# An antibody Fv against phosphoribosyl-AMP cyclohydrolase

The target is phosphoribosyl-AMP cyclohydrolase from *Chloroherpeton thalassium*.

Target sequence: MKESEGIDVKLMDIVRFDKNGLIPAITQDYETGKVLMLAYMNKESLEVTLKERKACYWSRSRQELWLKGATSGNFQEVMQISIDCDADAILLKVKQKGGACHVGYYSCFYRQVENDNSSLSICDKLVFDAEEVYGKSNKK

Starting heavy (HC) and light (LC) chains, each numbered sequentially: VH: QVQLVQSGAEVKKPGSSVKVSCKASGGTFWVYNYHWVRQAPGQGLEWIGRIVASNGIANYNQKFKGRATITADKSTSTAYMELSSLRSEDTAVYYCARGNLFLGGALAYWGQGTLVTVSS VL: QIQLTQSPSSLSASVGDRVTITCSASSSSEYFYWYQQKPGKAPKAWIYYASNLVSGVPSRFSGSGSGTDYTLTISSLQPEDFATYYCQQKIGILSTFGGGTKVEIK

Backbone model:
């Protein structure tokens, strides 16, 4: 049994969910530091994340748990969890195979606002074919 | 080791209501969504609706909206489906089911089914 | 309104035959599943995300398709495969089952 600080801390007792029972989670590449996505967790998805060491989010549009990578086998293995100073946001550092983005990019933050504030450029590379992996044609 | 155990068979008169229970064990009840699916004799599967156990919010197939009420009780780890204004065509086996997160939410866990017979 | 048309409604086949079952949806699916059901028993999850076999499902089963059109194939029918198969579509919070395909011995 390993104790990280010598003080018993239960993460579930210190995180602050918002009025809708949600907490934002930023997911970052453990090795490169690249920010991959922002999503939401509720109490239940955080419990699953802690137990399975795989990132599990709450889908607001589907009102259900969302185990990232269950479709493709490209899970986000959780290597480290941090909370912000107010304990109202979570940072997940993960090892990720494939991409975080449904479109096929490694990061969901694949569009960069240009310095003129008037245009976007692609700042990431496709790492898989979304049509081939998900079988959905409406993700154009 | 996940189990869904439903209440026993019921015989009802037209115009009455039935409430079927589904007790879950072998997992953390409030983490999951619980679905209700029925099957009339010799017929296919028909999705009635589902409930988010953690917050009690239910959603329904439009066909059953106004007649079906799905609820959950965290303290007893039990989901319920109540169907009102029963008719003979509501005679069916009623199943509760739960998704498996590692199967992308496929309904991998099913109760044994509850036969509800509506006859005069 | 989600509609999911499954065909055929029944078929007769011999052991060793190749069997194909189709489902056609009125709207593109977000998630798509197949279930096997034997008489007197609850359905079993069989294929998830259109093409992934549930653990324990024989490799003679395969699923394919995307968007609105999906197929379940049994490459060489075995005696234990005589059952009814259902497709299921999920879009957001809403779910629909196909009408089912009964696979019977010839």
């Amino acid at each position: 049994m390993k104790e990280s600080e010598g003080i018993d801390v239960k993460l579930m007792d210190i995180v602050r969910f918002d009025k809708n029972g949600l907490i934002p989670a930023i997911t970052q590449d453990y090795e490169t530091g690249k920010v991959l996505m922002l999503a939401y967790m509720n109490k239940e998805s955080l419990e699953v994340t802690l137990k399975e060491r795989k990132a599990c989010y709450w889908s607001r549009s589907r009102q259900e748990l969302w185990l990232k990578g269950a479709t493709s086998g490209n899970f986000q293995e959780v290597m480290q969890i941090s909370i912000d100073c107010d304990a109202d946001a979570i940072l997940l550092k993960v090892k990720q195979k494939g991409g975080a983005c449904h479109v096929g990019y490694y990061s969901c933050f694949y569009r960069q606002v240009e310095n003129d504030n008037s245009s976007l450029s692609i700042c990431d590379k496709l790492v898989f074919d979304a049509e081939e992996v998900y079988g959905k044609s409406n993700k154009k | 080791q996940v189990q869904l155990v439903q209440s026993g068979a019921e015989v009802k008169k037209p115009g009455s209501s039935v409430k079927v229970s589904c007790k879950a064990s072998g997992g953390t009840f409030w983490v999951y969504n619980y679905h209700w699916v029925r099957q009339a004799p010799g017929q296919g599967l028909e999705w009635i609706g589902r409930i988010v156990a953690s917050n009690g919010i239910a959603n329904y197939n439009q066909k059953f909206k106004g007649r079906a009420t799905i609820t959950a009780d965290k303290s007893t780890s039990t989901a319920y489906m109540e169907l009102s204004s029963l008719r003979s065509e509501d005679t069916a086996v009623y199943y509760c089911a739960r998704g498996n997160l590692f199967l992308g939410g496929a309904l991998a866990y099913w109760g044994q089914g509850t036969l509800v017979t509506v006859s005069s | 309104q989600i509609q999911l048309t499954q065909s055929p409604s029944s078929l007769s086949a011999s052991v060793g035959d190749r069997v194909t079952i189709t489902c056609s949806a009125s709207s593109s699916s977000e998630y798509f599943y197949w279930y096997q059901q034997k008489p007197g028993k609850a359905p079993k999850a069989w294929i998830y995300y259109a093409s992934n076999l549930v653990s324990g499902v024989p490799s003679r089963f395969s699923g394919s398709g995307s968007g609105t059109d999906y197929t379940l194939t049994i490459s060489s029918l075995q005696p234990e495969d005589f059952a009814t198969y259902y497709c299921q579509q999920k879009i957001g919070i809403l779910s629909t089952f196909g009408g089912g395909t009964k696979v019977e011995i010839k």

Every structure and binding outcome here is computed, and none is measured.

## The light-chain loops

Q: Does changing LC glutamate 30 to lysine, in CDR-L1, reduce predicted binding?

A: Yes, it reduces it. Neither version can be placed reliably on the target, so contacts cannot explain why. The starting design remains the running best.

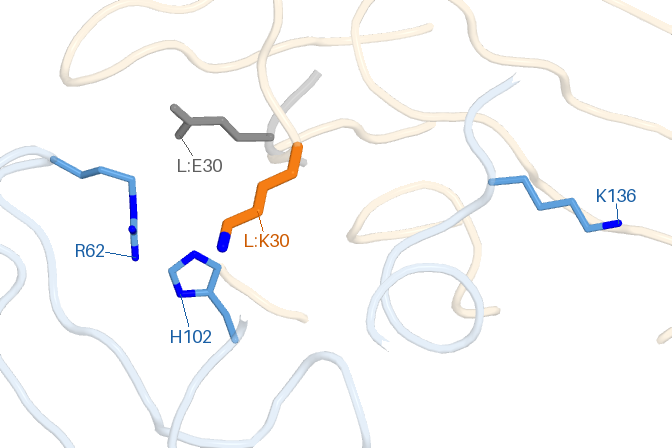
LC glutamate 30 to lysine, with the old side chain gray, the new one orange, and target Arg62, His102 and Lys136 blue. The close-ups each come from a single predicted structure, whose polar contacts are dashed; the discussion ignores those that don't recur across predictions.

Q: If the running best acquires LC isoleucine 93 to threonine, in CDR-L3, which way does modelled binding move?

A: Upward, most likely. The binder now takes a credible position, with LC Thr93 against target Arg62 and Gln63. A small hydroxyl-bearing side chain plausibly suits these polar neighbors better than a hydrocarbon. The replacement is kept.

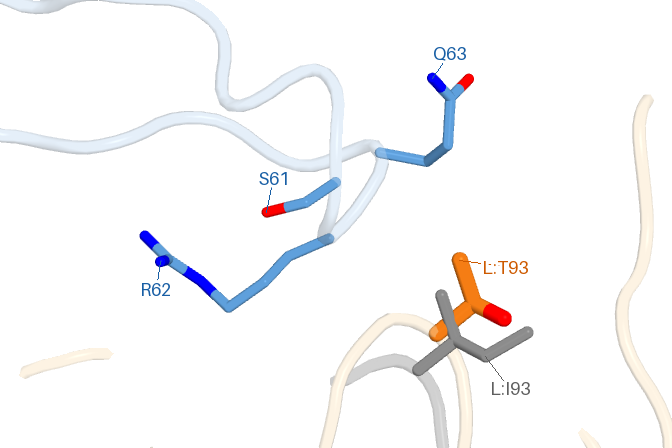
LC isoleucine 93 to threonine, with target Ser61, Arg62 and Gln63.

Q: After LC glutamate 30 to lysine on this new background, how well is the binder expected to bind?

A: About as well as before. Glutamate only grazes target Arg62, while lysine lies against target Lys140. Other contacts come and go without net benefit, and glutamate stays.

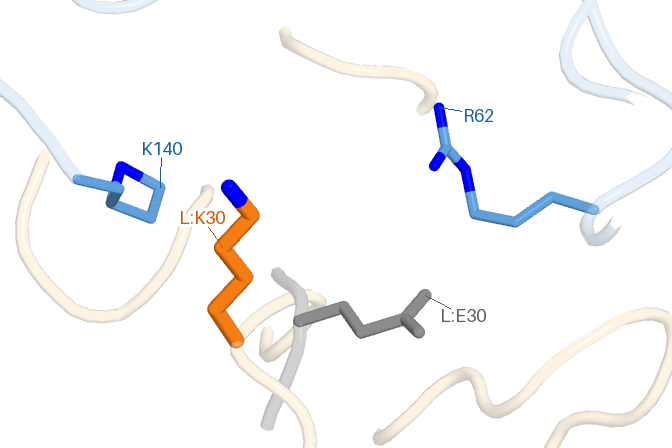
LC glutamate 30 to lysine, with target Arg62 and Lys140.

## Around target Arg62 to Thr71

Q: Can HC glycine 105 to asparagine, in CDR-H3, be regarded as beneficial for engaging the target?

A: Yes, it is predicted to be beneficial. Glycine makes no lasting contact. Asparagine rests against target Glu64 and hydrogen bonds to both that residue and the backbone of target Leu65. An amide can donate and accept hydrogen bonds, which probably suits this strand. It joins the running best.

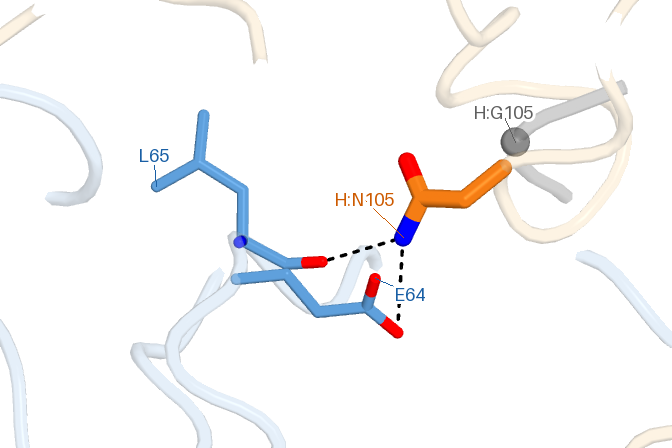
HC glycine 105 to asparagine, with target Glu64 and Leu65.

Q: Does LC tyrosine 31 to arginine, in CDR-L1, reduce computed binding?

A: Yes, it does. Tyrosine touches target Arg62 and hydrogen bonds to it. Arginine still touches, but loses the bond and brings positive charges together, a likely source of repulsion. LC Thr93 also loses contact with target Arg62. Tyrosine stays.

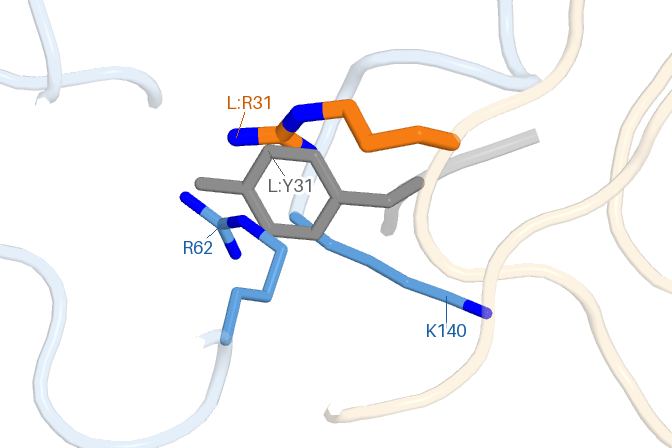
LC tyrosine 31 to arginine, with target Arg62 and Lys140.

Q: Suppose the running best, now carrying HC Asn105, acquires LC glutamate 30 to lysine. Where does predicted binding move?

A: Probably nowhere. Glutamate has no steady partner here, whereas lysine hydrogen bonds to target His102. However, the binder shifts and LC Thr93 parts from target Arg62, perhaps cancelling the gain. The replacement is dropped.

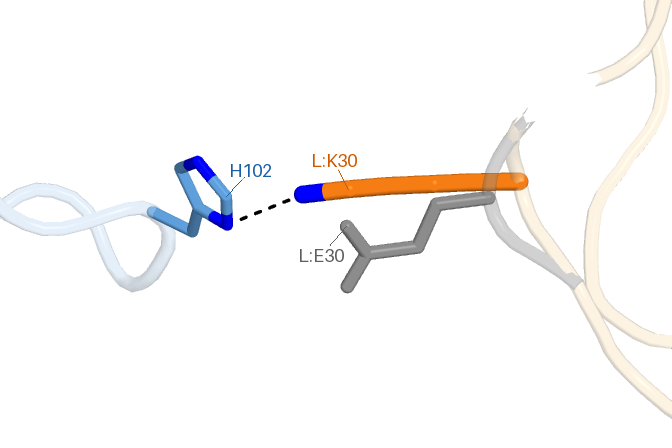
LC glutamate 30 to lysine, with target His102.

Q: After LC threonine 93 to aspartate, how well is the binder expected to bind?

A: Far less well than before. Threonine sits against target Arg62 and Gln63, but with aspartate the complex has no dependable arrangement, leaving the cause uncertain. A nearby arginine evidently does not guarantee that an acid will fit. Threonine stays.

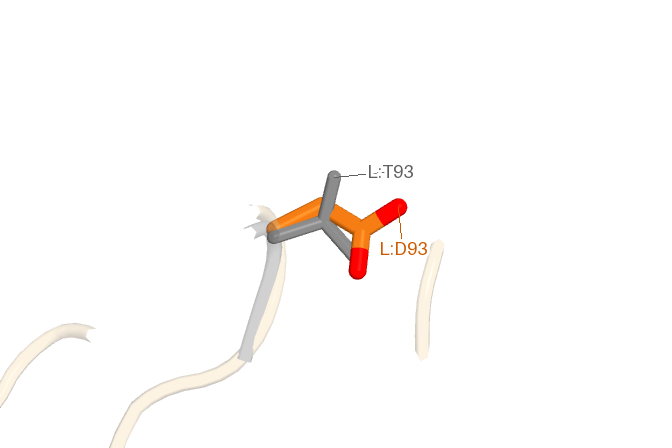
LC threonine 93 to aspartate, with the old binder laid onto the new pose and no target residue close enough to draw.

Q: Can LC asparagine 52 to serine, in CDR-L2, be regarded as beneficial?

A: No, it is predicted to be inconsequential. Asparagine hydrogen bonds to the backbone of target Thr71, a residue the shorter serine only brushes. Either that bond matters little or new contacts with target Asn138 and Lys139 compensate. The running best is unchanged.

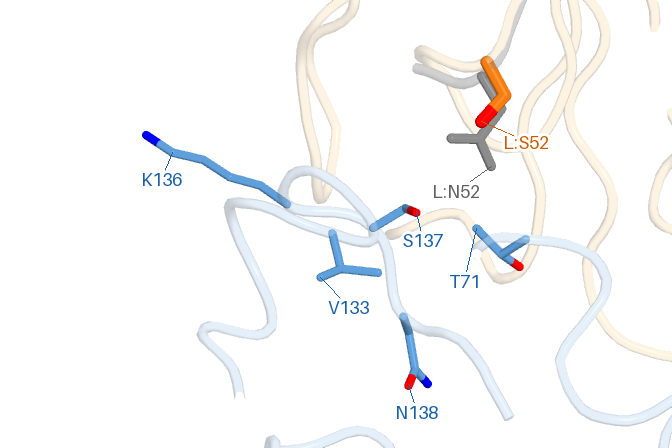
LC asparagine 52 to serine, with target Thr71, Val133 and Lys136 to Asn138.

Q: Does HC asparagine 105 to arginine reduce modelled binding?

A: Yes, it reduces it greatly. Asparagine bonds to target Glu64 and Leu65, whereas the arginine variant cannot be positioned with confidence. Arginine may be too long for this site despite its complementary charge, though no contacts confirm that. Asparagine stays.

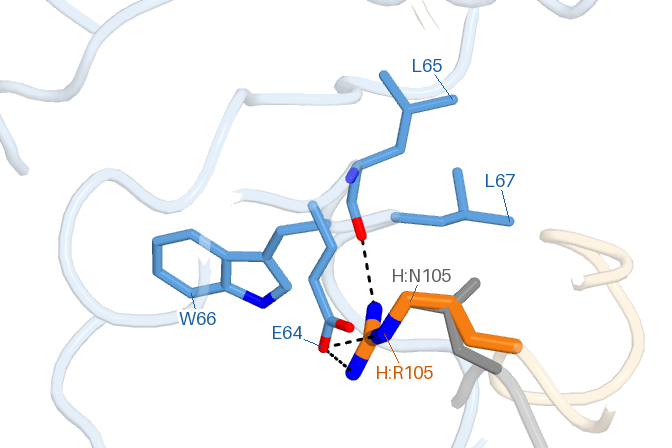
HC asparagine 105 to arginine, with target Glu64, Leu65, Trp66 and Leu67.

Q: If the running best acquires LC lysine 90 to arginine, in CDR-L3, which way does predicted binding move?

A: Downward, most likely. Both form a salt bridge with target Glu64, but the bulkier arginine also approaches positive target Arg62. HC Asn105 loses its close fit against target Glu64, and HC Phe102 leaves target Phe75. Crowding, perhaps with repulsion, could explain the decline. Lysine stays.

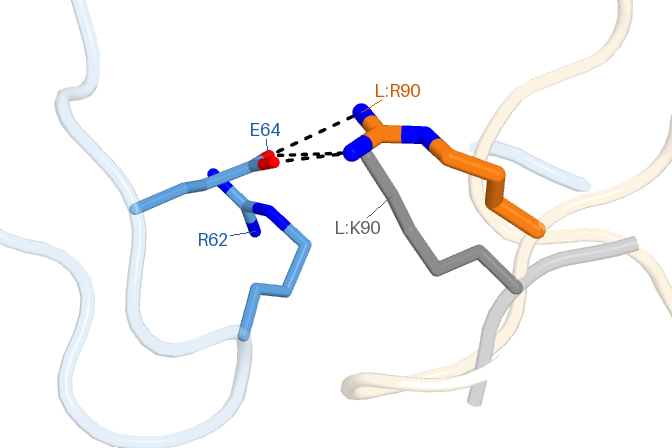
LC lysine 90 to arginine, with target Arg62 and Glu64.

Q: After HC asparagine 105 to leucine, how well is the binder expected to bind?

A: Less well than before. Leucine is similar in size and still touches target Glu64, but the hydrogen bonds to it and to the target Leu65 backbone vanish, and the binder shifts. This round suggests that filling the space is not enough without polar groups. Asparagine is retained.

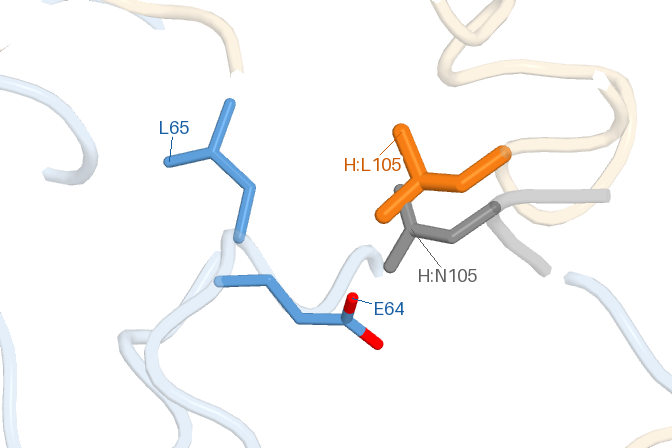
HC asparagine 105 to leucine, with target Glu64 and Leu65.

## The hydrophobic patch around target Leu67

Q: Can HC leucine 101 to methionine, in CDR-H3, be regarded as beneficial?

A: No, its computed effect is negligible. Leucine nestles against target Val48, Leu65 and Leu67. Methionine keeps the Val48 and Leu67 contacts while HC Val31 picks up Leu65, so the patch seems comparably covered. Leucine stays.

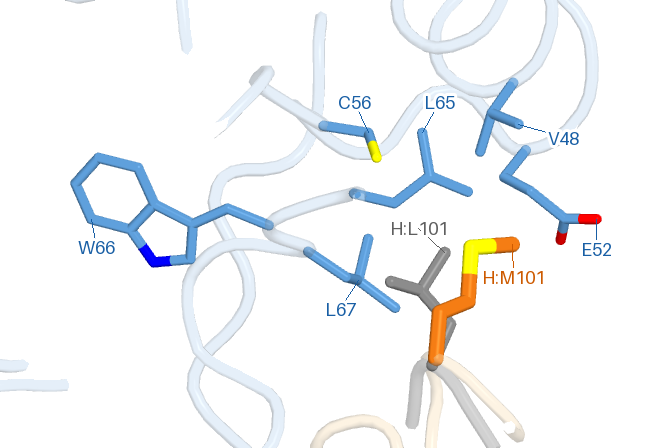
HC leucine 101 to methionine, with target residues including Val48, Leu65 and Leu67.

Q: Does HC phenylalanine 102 to valine, also in CDR-H3, reduce predicted binding?

A: Yes, it reduces it. The ring presses against target Glu52, Leu67 and Phe75, while valine only skims target Leu67, Ala70 and Phe75. Both side chains are hydrophobic, so lost reach and surface probably account for the difference. Phenylalanine stays.

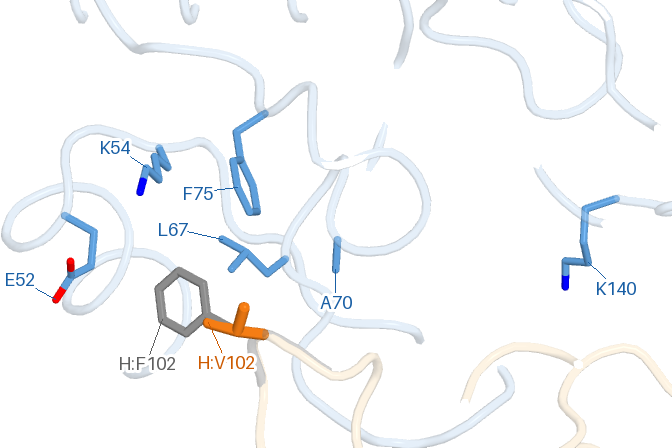
HC phenylalanine 102 to valine, with target residues including Glu52, Leu67, Ala70 and Phe75.

## The charged surfaces at target Arg62 and Glu44

Q: If the running best acquires LC tyrosine 31 to aspartate, where does modelled binding move?

A: It probably stays flat. The tyrosine's hydrogen bond and packing with target Arg62 give way to salt bridges with target Arg62 and Lys140. Repulsion from nearby target Glu64 and contacts lost elsewhere may offset that attraction. Tyrosine is retained.

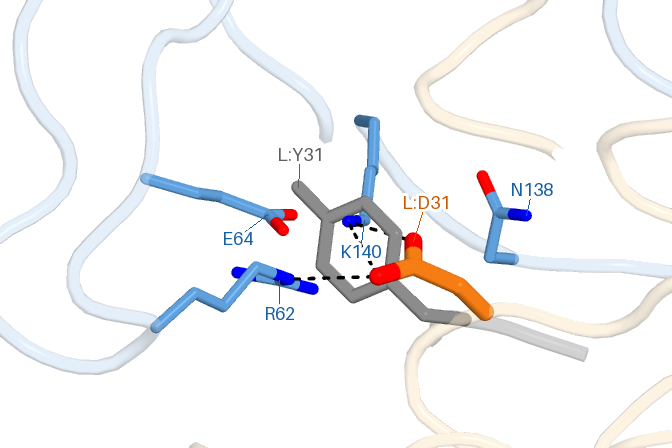
LC tyrosine 31 to aspartate, with target Arg62, Glu64, Asn138 and Lys140.

Q: After HC tryptophan 30 to threonine, in CDR-H1, how well is the binder expected to bind?

A: Better than before. Both residues lie against target Glu44, so the local contact does not explain it. Elsewhere, HC Val31 reaches target Val48 and LC Tyr49 meets target Tyr134, although LC Lys90 nears like-charged target Arg62. The smaller side chain may let the binder seat better. Threonine is carried forward.

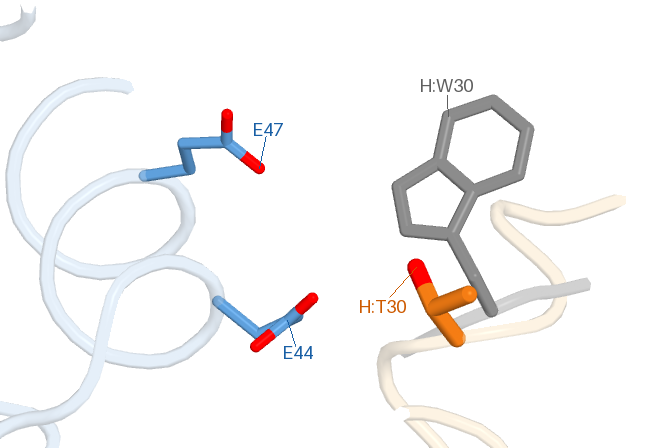
HC tryptophan 30 to threonine, with target Glu44 and Glu47.

Q: Can LC lysine 90 to asparagine be regarded as beneficial?

A: No, it is predicted to be inconsequential. Asparagine finds no stable partner, giving up the salt bridge with target Glu64 but also removing a positive charge beside target Arg62. These effects may balance. Lysine stays.

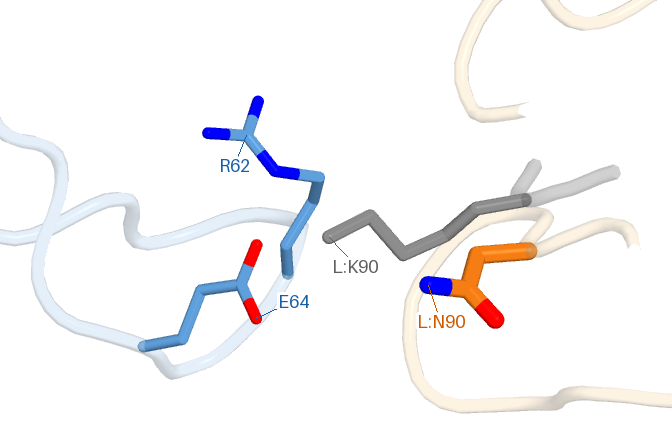
LC lysine 90 to asparagine, with target Arg62 and Glu64.

## The whole interface

The overall best carries LC Thr93, HC Asn105 and HC Thr30. Its predicted binding is far better than the start's, with moderate confidence in the modelled interface.

Final sequences: VH: QVQLVQSGAEVKKPGSSVKVSCKASGGTFTVYNYHWVRQAPGQGLEWIGRIVASNGIANYNQKFKGRATITADKSTSTAYMELSSLRSEDTAVYYCARGNLFLGNALAYWGQGTLVTVSS VL: QIQLTQSPSSLSASVGDRVTITCSASSSSEYFYWYQQKPGKAPKAWIYYASNLVSGVPSRFSGSGSGTDYTLTISSLQPEDFATYYCQQKIGTLSTFGGGTKVEIK

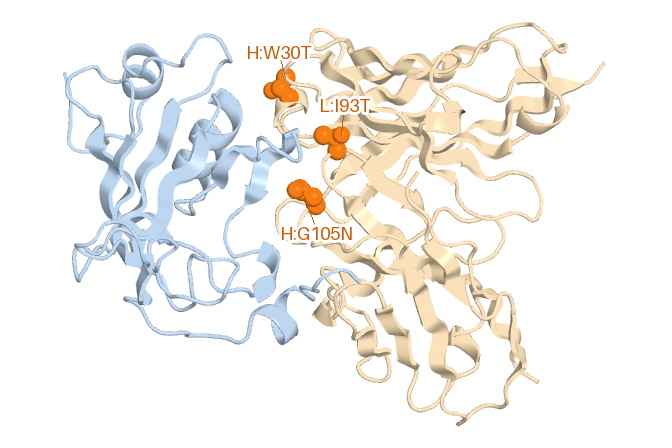
The final complex, with the target pale blue, the binder pale orange and side chains that differ from the start as orange spheres.

The predictions favor compact, neutral, polar side chains along target Arg62 to Leu65: threonine at LC 93 and a hydrogen-bonding asparagine at HC 105. Over the patch around target Leu67, they favor a large ring at HC 102 and accept leucine or methionine at HC 101. Beside target Glu44, they prefer threonine to tryptophan at HC 30.

They tolerate aspartate at LC 31, serine at LC 52, asparagine at LC 90 and, once LC Thr93 is present, either glutamate or lysine at LC 30. They disfavor arginine at LC 31 or LC 90 near target Arg62, valine at HC 102 and leucine at HC 105. Charge matching alone is a poor guide, since aspartate at LC 93 and arginine at HC 105 both look complementary yet bring the largest predicted losses.